The target, an OB domain-containing protein from Candidatus Lokiarchaeota archaeon (possibly just one domain of it): MENQFAKQKVIQDITNEDVRVQVNGYIKNIQDDNAFILDDKSGELKVDLESLETPFEYEKGDLVKVIGDLRITTSGEKILNGEIILDISGLNFKYYQKLYQLKKDILQNENV

The starting design, a 64-residue minibinder: SEEIKKKLYDAFFIVLSEFAGEHLSDKEREEFKKMSPKGQRRYLLKFMKKNNGLPELVTEVFFN

Structure prediction before any mutation:
Amino acid sequence: MENQFAKQKVIQDITNEDVRVQVNGYIKNIQDDNAFILDDKSGELKVDLESLETPFEYEKGDLVKVIGDLRITTSGEKILNGEIILDISGLNFKYYQKLYQLKKDILQNENV
Amino acid sequence: SEEIKKKLYDAFFIVLSEFAGEHLSDKEREEFKKMSPKGQRRYLLKFMKKNNGLPELVTEVFFN
Repeated sequence: MENQFAKQKVIQDITNEDVRVQVNGYIKNIQDDNAFILDDKSGELKVDLESLETPFEYEKGDLVKVIGDLRITTSGEKILNGEIILDISGLNFKYYQKLYQLKKDILQNENV
Repeated sequence: SEEIKKKLYDAFFIVLSEFAGEHLSDKEREEFKKMSPKGQRRYLLKFMKKNNGLPELVTEVFFN
């Protein structure tokens, strides 16, 4: 499955060690059909659409999951190569963020 | 481990309780506070099933 190797991240938690991620957020800006800005309230992330495997049929304000590989430009900007985009409008995003943070805190406090 | 699973399960109910607190009236919140711990969990599970997006929350955070 494409997403079984994609680590779930919120934007503020993305580091230089992350390679393949899945990120949930709202489409904020669409830039000339080749990119958009994903906003998950923790940060903003540019999503490149060149590698997208399906037609881009989303609009500003849509809640989506983006799966793909991260790259870092020479200026240090992180860009997500959006290979798969899924409509997740049914997800309660506010409480997803809260539960994500609680899960992260629990796992970081375990000595394994 | 079973300890981690219990902590994650408890975190789930914390989130449900916060969500319920934002959507219940003051009277409903007072009635909820009078319930036993088991009654509160049962109430929150019923509340979750009636609200679109909450069952998907569990799947999204714990199984993706």

The site centred on a target helix running from Lys94 to Glu110, where tyrosines, leucines and an isoleucine sat among charged residues. Beside it were loop residues Gln8, Gly90, Leu91 and Asn92, and strand residues Gln22, Asn24 and Lys65. All structures and binding changes here were computed, and none was observed in an experiment. The starting design could not be placed on the target with confidence.

The first mutant changed the binder's Ile14 to Glu, and predicted engagement was comparable to the start. The new glutamate, in helix 1, only grazed the target's Leu102, and there was no reliable earlier pose to compare it with. The start remained the running best.

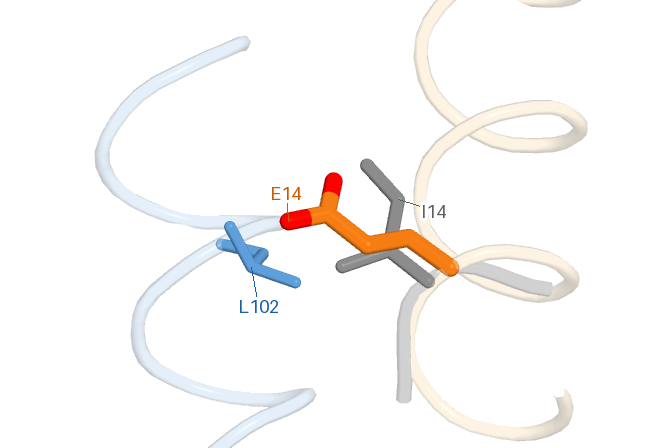
Ile14 to Glu beside the target's Leu102, with the old side chain gray, the new one orange and target residues blue. Only one of the repeated predictions is pictured each time, with dashes for its possible hydrogen bonds; the discussion ignores those that don't recur across predictions.

With Val15 to Thr and Glu18 to Tyr, the binder was predicted to hold the target less firmly. Neither version of helix 1 had a dependable placement, so contacts could not explain the drop, and the pair was discarded.

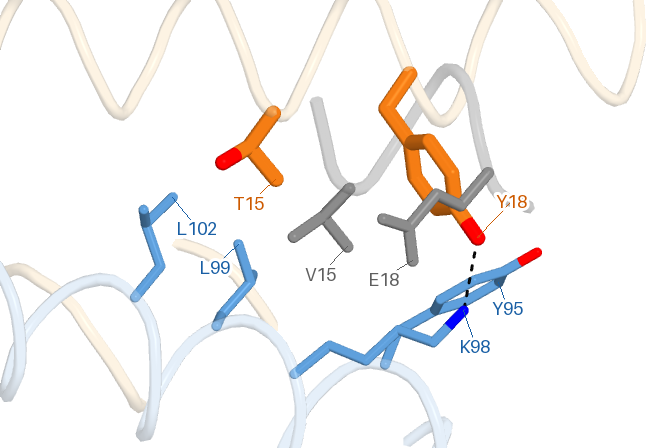
Val15 to Thr and Glu18 to Tyr, with the target's Tyr95, Lys98, Leu99 and Leu102.

Lys33 to Leu made an equivalent binder in the model. This helix 2 leucine found no consistent partner on the target, so the added hydrophobic surface apparently had nothing to cover. Lys33 stayed.

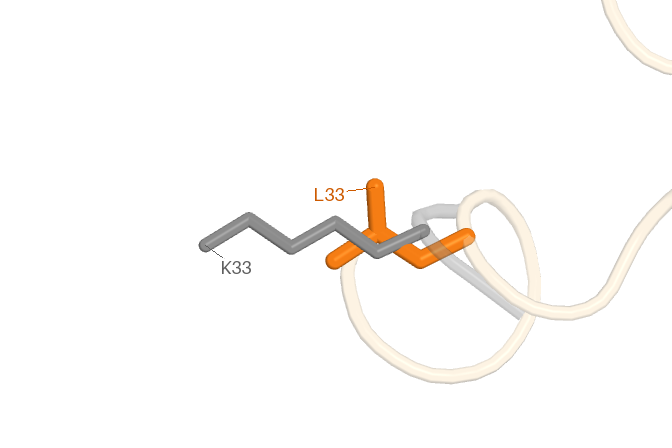
Lys33 to Leu, with no target residue near enough to draw.

Under Asn52 to Pro and Leu57 to Val, the computed interaction was favoured, and this mutant became the running best. The binder now had a defined pose, with Val57 in helix 4 nestled against the target's Leu91, Asn92, Tyr95, Tyr96 and Leu99. Pro52, in the preceding loop, made no lasting contact. The valine may have fitted that largely hydrophobic patch better, or the proline may have stiffened the loop, but their effects were not separated.

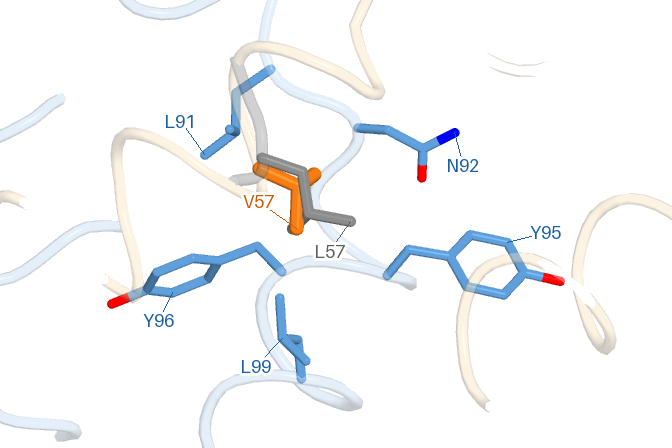
Leu57 to Val, with the target's Leu91, Asn92, Tyr95, Tyr96 and Leu99.

When Phe62 went to Asn, the complex was predicted to form less readily. The helix 4 phenylalanine had rested against the target's Leu99 and Lys103, and without it the pose became uncertain. A small amide probably could not replace a ring that covered both a leucine and the hydrocarbon stem of a lysine. Phe62 was kept.

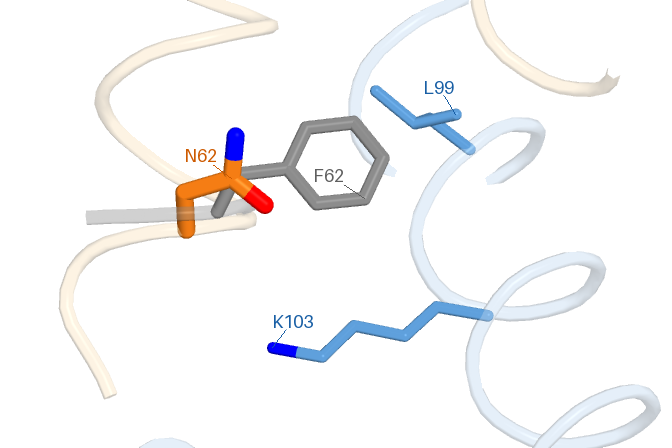
Phe62 to Asn, with the target's Leu99 and Lys103.

Phe19 to Tyr with Glu60 to Met sharply reduced predicted engagement, and both were dropped. Phe19, in helix 1, had touched the target's Tyr95. Glu60, in helix 4, had made a salt bridge to the target's Lys65, a hydrogen bond to Asn24 and a backbone-mediated one to Gln8, while lying against Leu91 and Tyr96. The mutant had no trustworthy pose. Methionine cannot stand in for a carboxylate in such a network, though this pair alone could not assign the blame.

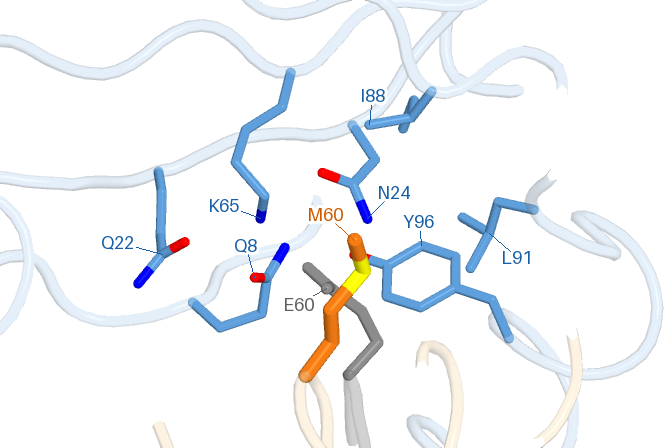
Glu60 to Met, with target residues including Gln8, Asn24, Lys65, Leu91 and Tyr96.

With Val57 to Ile, the modelled binder held the target far more firmly, making this the running best. Its target neighbours were still Leu91, Asn92, Tyr95, Tyr96 and Leu99. Isoleucine keeps valine's branch near the backbone and adds one carbon, so it plausibly filled the same space more completely. The original leucine was just as large, which suggested that shape mattered too.

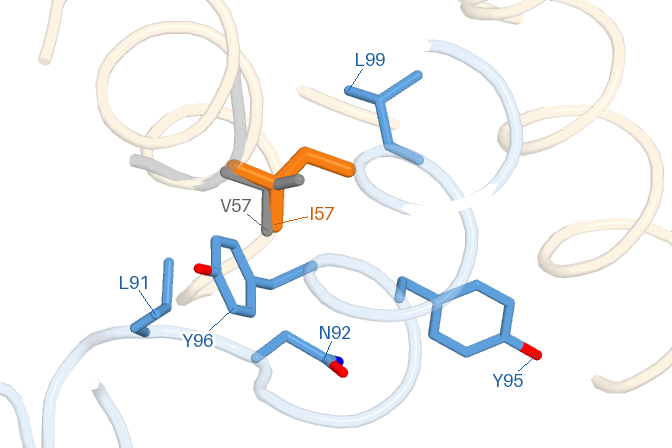
Val57 to Ile amid the target's Leu91, Asn92, Tyr95, Tyr96 and Leu99.

Glu18 to Asp together with Phe47 to Met made a better predicted binder, and both were carried into the running best. Asp18 kept the salt bridge that the glutamate had made with the target's Lys98, while position 47, in helix 3, had no regular target contact before or after. The contacts did not explain the gain, and neither mutation could be credited alone.

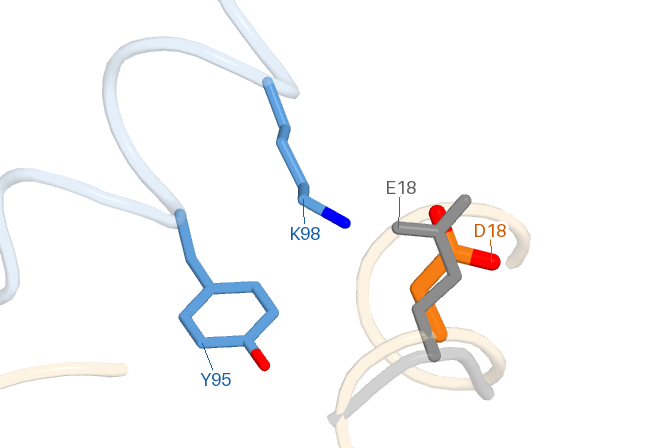
Glu18 to Asp, with the target's Tyr95 and Lys98.

Under Ile14 to Asp, the computed interaction was essentially unaffected. The isoleucine had leaned on the target's Leu102, whereas the short, charged aspartate kept no regular contact. That bit of packing seemed to be dispensable, although Ile14 stayed in the design.

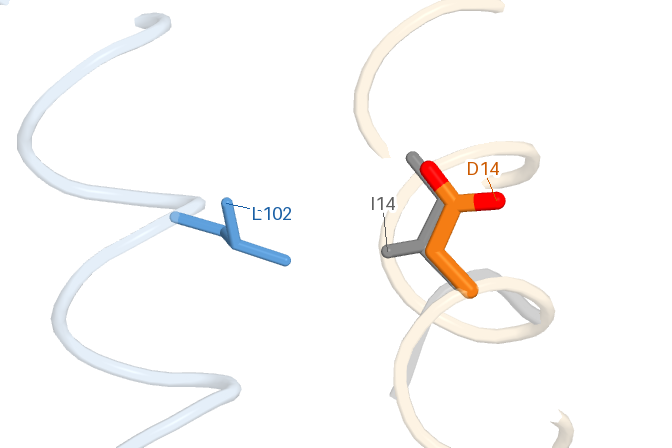
Ile14 to Asp near the target's Leu102.

With Glu56 to Met and Ile57 to Val, the complex was expected to form about as readily as with the running best. In helix 4, Glu56 had touched the target's Leu91, and methionine also reached Ile88 and Gly90. Val57 kept the isoleucine's neighbours and added Asn92. Since valine had earlier done much worse than isoleucine, the methionine's wider hydrophobic contact may have offset a loss, but it was not tested alone. Neither was adopted.

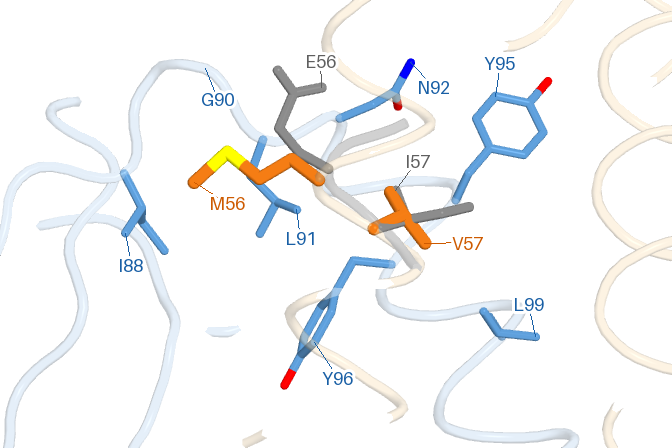
Glu56 to Met and Ile57 to Val, with target residues including Ile88, Gly90, Leu91, Tyr95 and Tyr96.

Phe19 to Tyr with Pro55 to Ile reduced predicted engagement, and the pair was set aside. Either ring at position 19 met the target's Tyr95, and neither residue at 55 had a persistent target contact, so the contacts offered no explanation. Proline often suits the first turn of a helix, and replacing it may have unsettled the start of helix 4.

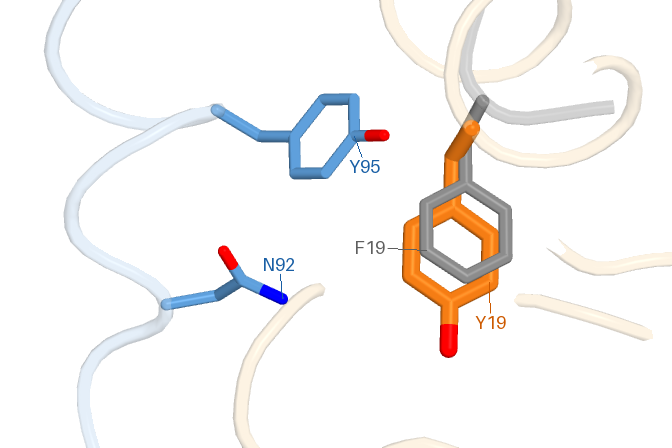
Phe19 to Tyr, with the target's Asn92 and Tyr95.

With Ile14 to Glu and Phe19 to Tyr, the binder was predicted to hold the target about as firmly. Glu14 still reached the target's Leu102, presumably through its methylene groups, and Tyr19 still lay against Tyr95. The running best was unchanged.

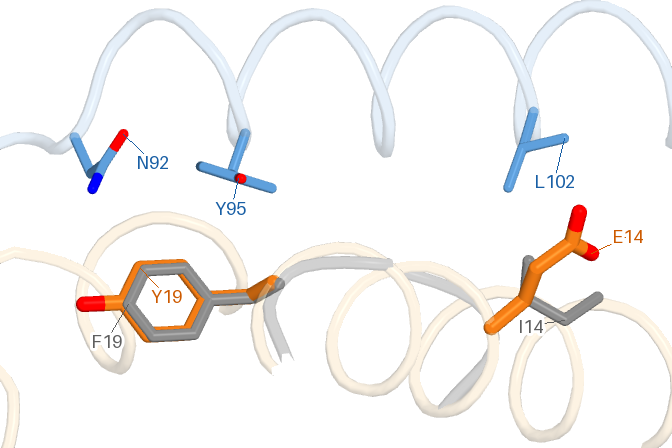
Ile14 to Glu and Phe19 to Tyr, with the target's Asn92, Tyr95 and Leu102.

Phe19 to Tyr on its own made an equivalent binder in the model and was not kept. The ring stayed against the target's Tyr95, and the hydroxyl added no new interaction. This pointed to Pro55 to Ile as the likely cause of that pair's loss. It also cast more suspicion on Glu60 to Met, although that pairing had been made in an earlier design.

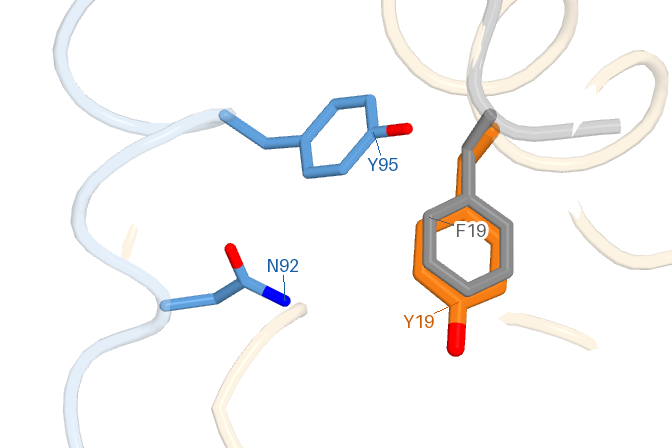
Phe19 to Tyr beside the target's Asn92 and Tyr95.

Under Lys7 to Arg, the predicted interaction was largely unaffected. The helix 1 lysine had lain along the target's Ile106 and formed a salt bridge with Glu110, and arginine kept only the Ile106 contact. Exposed ion pairs compete with water and often contribute little, which may be why the loss went unnoticed. Lys7 remained.

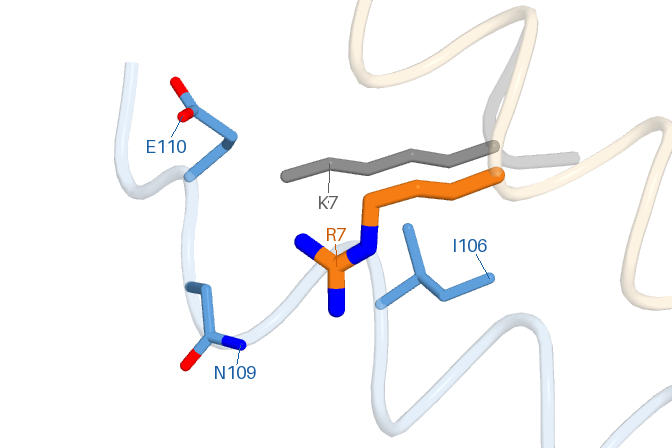
Lys7 to Arg, with the target's Ile106, Asn109 and Glu110.

When Ile14 to Glu was made alone in the running best, the complex was expected to form just as readily. Both side chains touched the target's Leu102. Ile14 was retained, but with both acids tolerated, this looked like a rim position where a charge could stay in water.

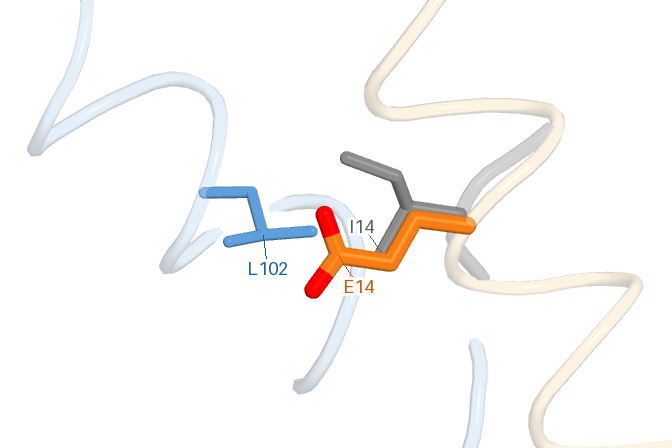
Ile14 to Glu next to the target's Leu102.

Leu8 to Ala with Glu60 to Met greatly reduced predicted engagement, and both were rejected. The binder's Leu8, in helix 1, had covered the target's Lys103 and Ile106, which alanine no longer reached. Met60 kept Leu91 but lost the target's Gln8, Asn24, Lys65 and Tyr96. The binder's Ile4 also came away from Glu110. Hydrophobic packing and a polar network were lost together, so the share of each was unknown.

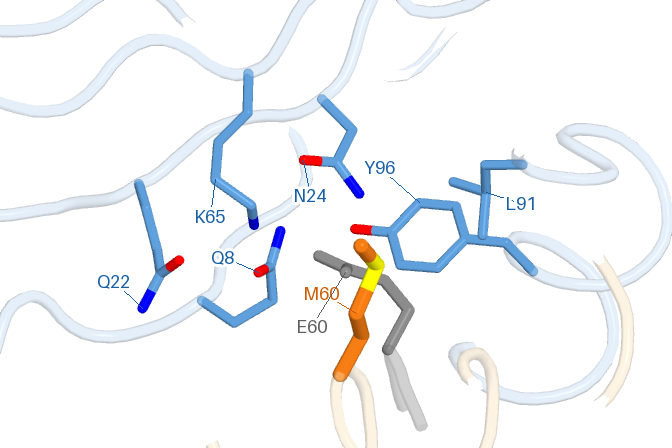
Glu60 to Met, with the target's Gln8, Gln22, Asn24, Lys65, Leu91 and Tyr96.

With Ile4 to Leu, the modelled binder held the target about as firmly. Near the start of helix 1, leucine kept the contact with the target's Glu110 and added Leu107. An extra contact at the edge of the site apparently counted for little, and Ile4 stayed.

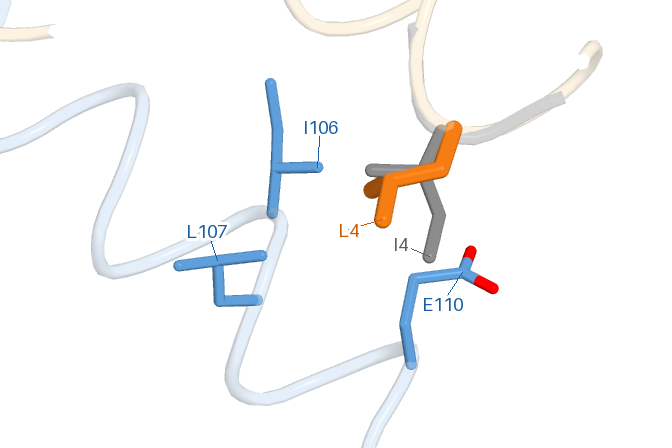
Ile4 to Leu, with the target's Ile106, Leu107 and Glu110.

Phe19 to Val with Glu56 to Lys made a far poorer predicted binder, and neither was kept. Val19 still touched the target's Tyr95, but with a smaller side chain, and the binder's Leu54 lost its contact with that tyrosine. Lys56 met the target's Gly90 instead of Leu91. Thinner packing around Tyr95 could have been responsible, as could a positive charge facing a lysine-rich site.

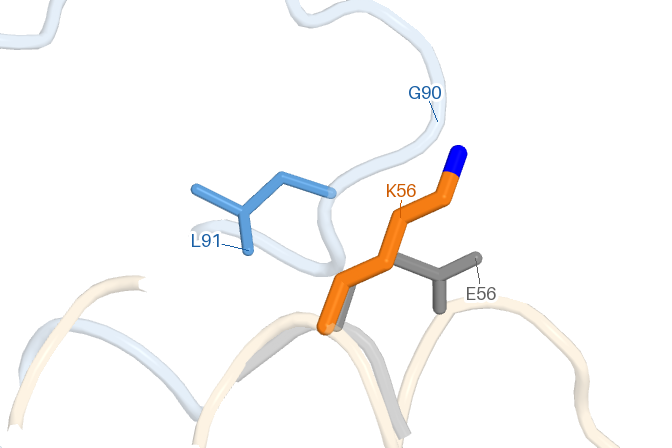
Glu56 to Lys, with the target's Gly90 and Leu91.

Under Ala11 to Pro, the computed interaction was strongly disfavoured. The alanine had sat against the target's Leu102, and the mutant could no longer be placed reliably. Proline lacks the backbone NH that a mid-helix position needs, so it probably distorted helix 1 where that helix faced the target. Ala11 was retained.

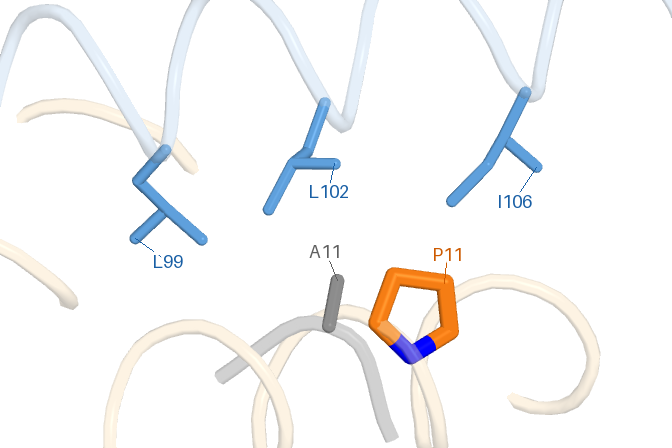
Ala11 to Pro, with the target's Leu99, Leu102 and Ile106.

The best design overall carried Glu18 to Asp, Phe47 to Met, Asn52 to Pro and Leu57 to Ile. It had a confidently modelled interface and was predicted to bind far better than the start.

Its sequence: SEEIKKKLYDAFFIVLSDFAGEHLSDKEREEFKKMSPKGQRRYLLKMMKKNPGLPEIVTEVFFN

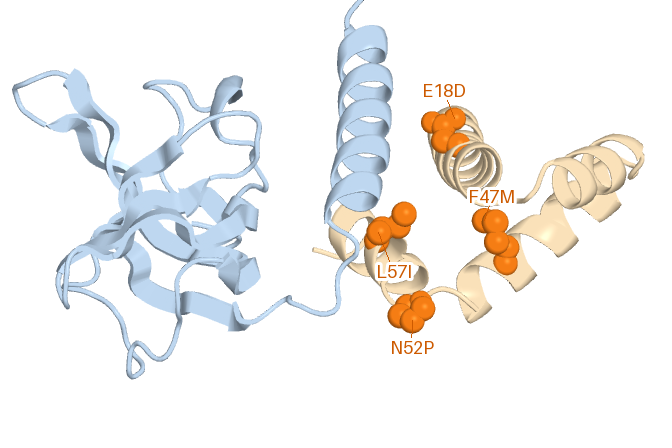
The whole final complex, with the target pale blue, the binder pale orange and side chains that differ from the start as orange spheres.

For this target, the predictions favoured binder helices 1 and 4 laid against the target's Lys94 to Glu110 helix. The clearest preference was at binder position 57, where a branched hydrophobic residue, best isoleucine, met the target's Leu91, Tyr95, Tyr96 and Leu99. Position 62 needed its phenylalanine rather than a small amide over the target's Leu99 and Lys103. An acid at 60, facing the target's Lys65, Asn24 and Gln8, also looked important, though it was only ever replaced alongside another mutation.

Along helix 1, the predictions supported leucine at 8, alanine at 11, an acid at 18 for the target's Lys98, and either phenylalanine or tyrosine at 19 for Tyr95. The evidence for 8 and 18, and against a smaller residue at 19, came from paired mutations. The binder's Val15 and Val61 added hydrophobic packing, Glu22 bridged to the target's Lys94 and Lys98, Glu22 and His23 hydrogen-bonded to Tyr95, and Gly53 made a backbone hydrogen bond with Asn92, but none of these was tested individually.

Binder positions 4, 7 and 14 tolerated the substitutions tried without any predicted gain. The things to avoid, by these predictions, were proline in the middle of helix 1, a small polar residue at 62, and probably loss of Glu60 or Pro55. Shrinking Leu8 or Phe19, or putting lysine at 56, also looked risky.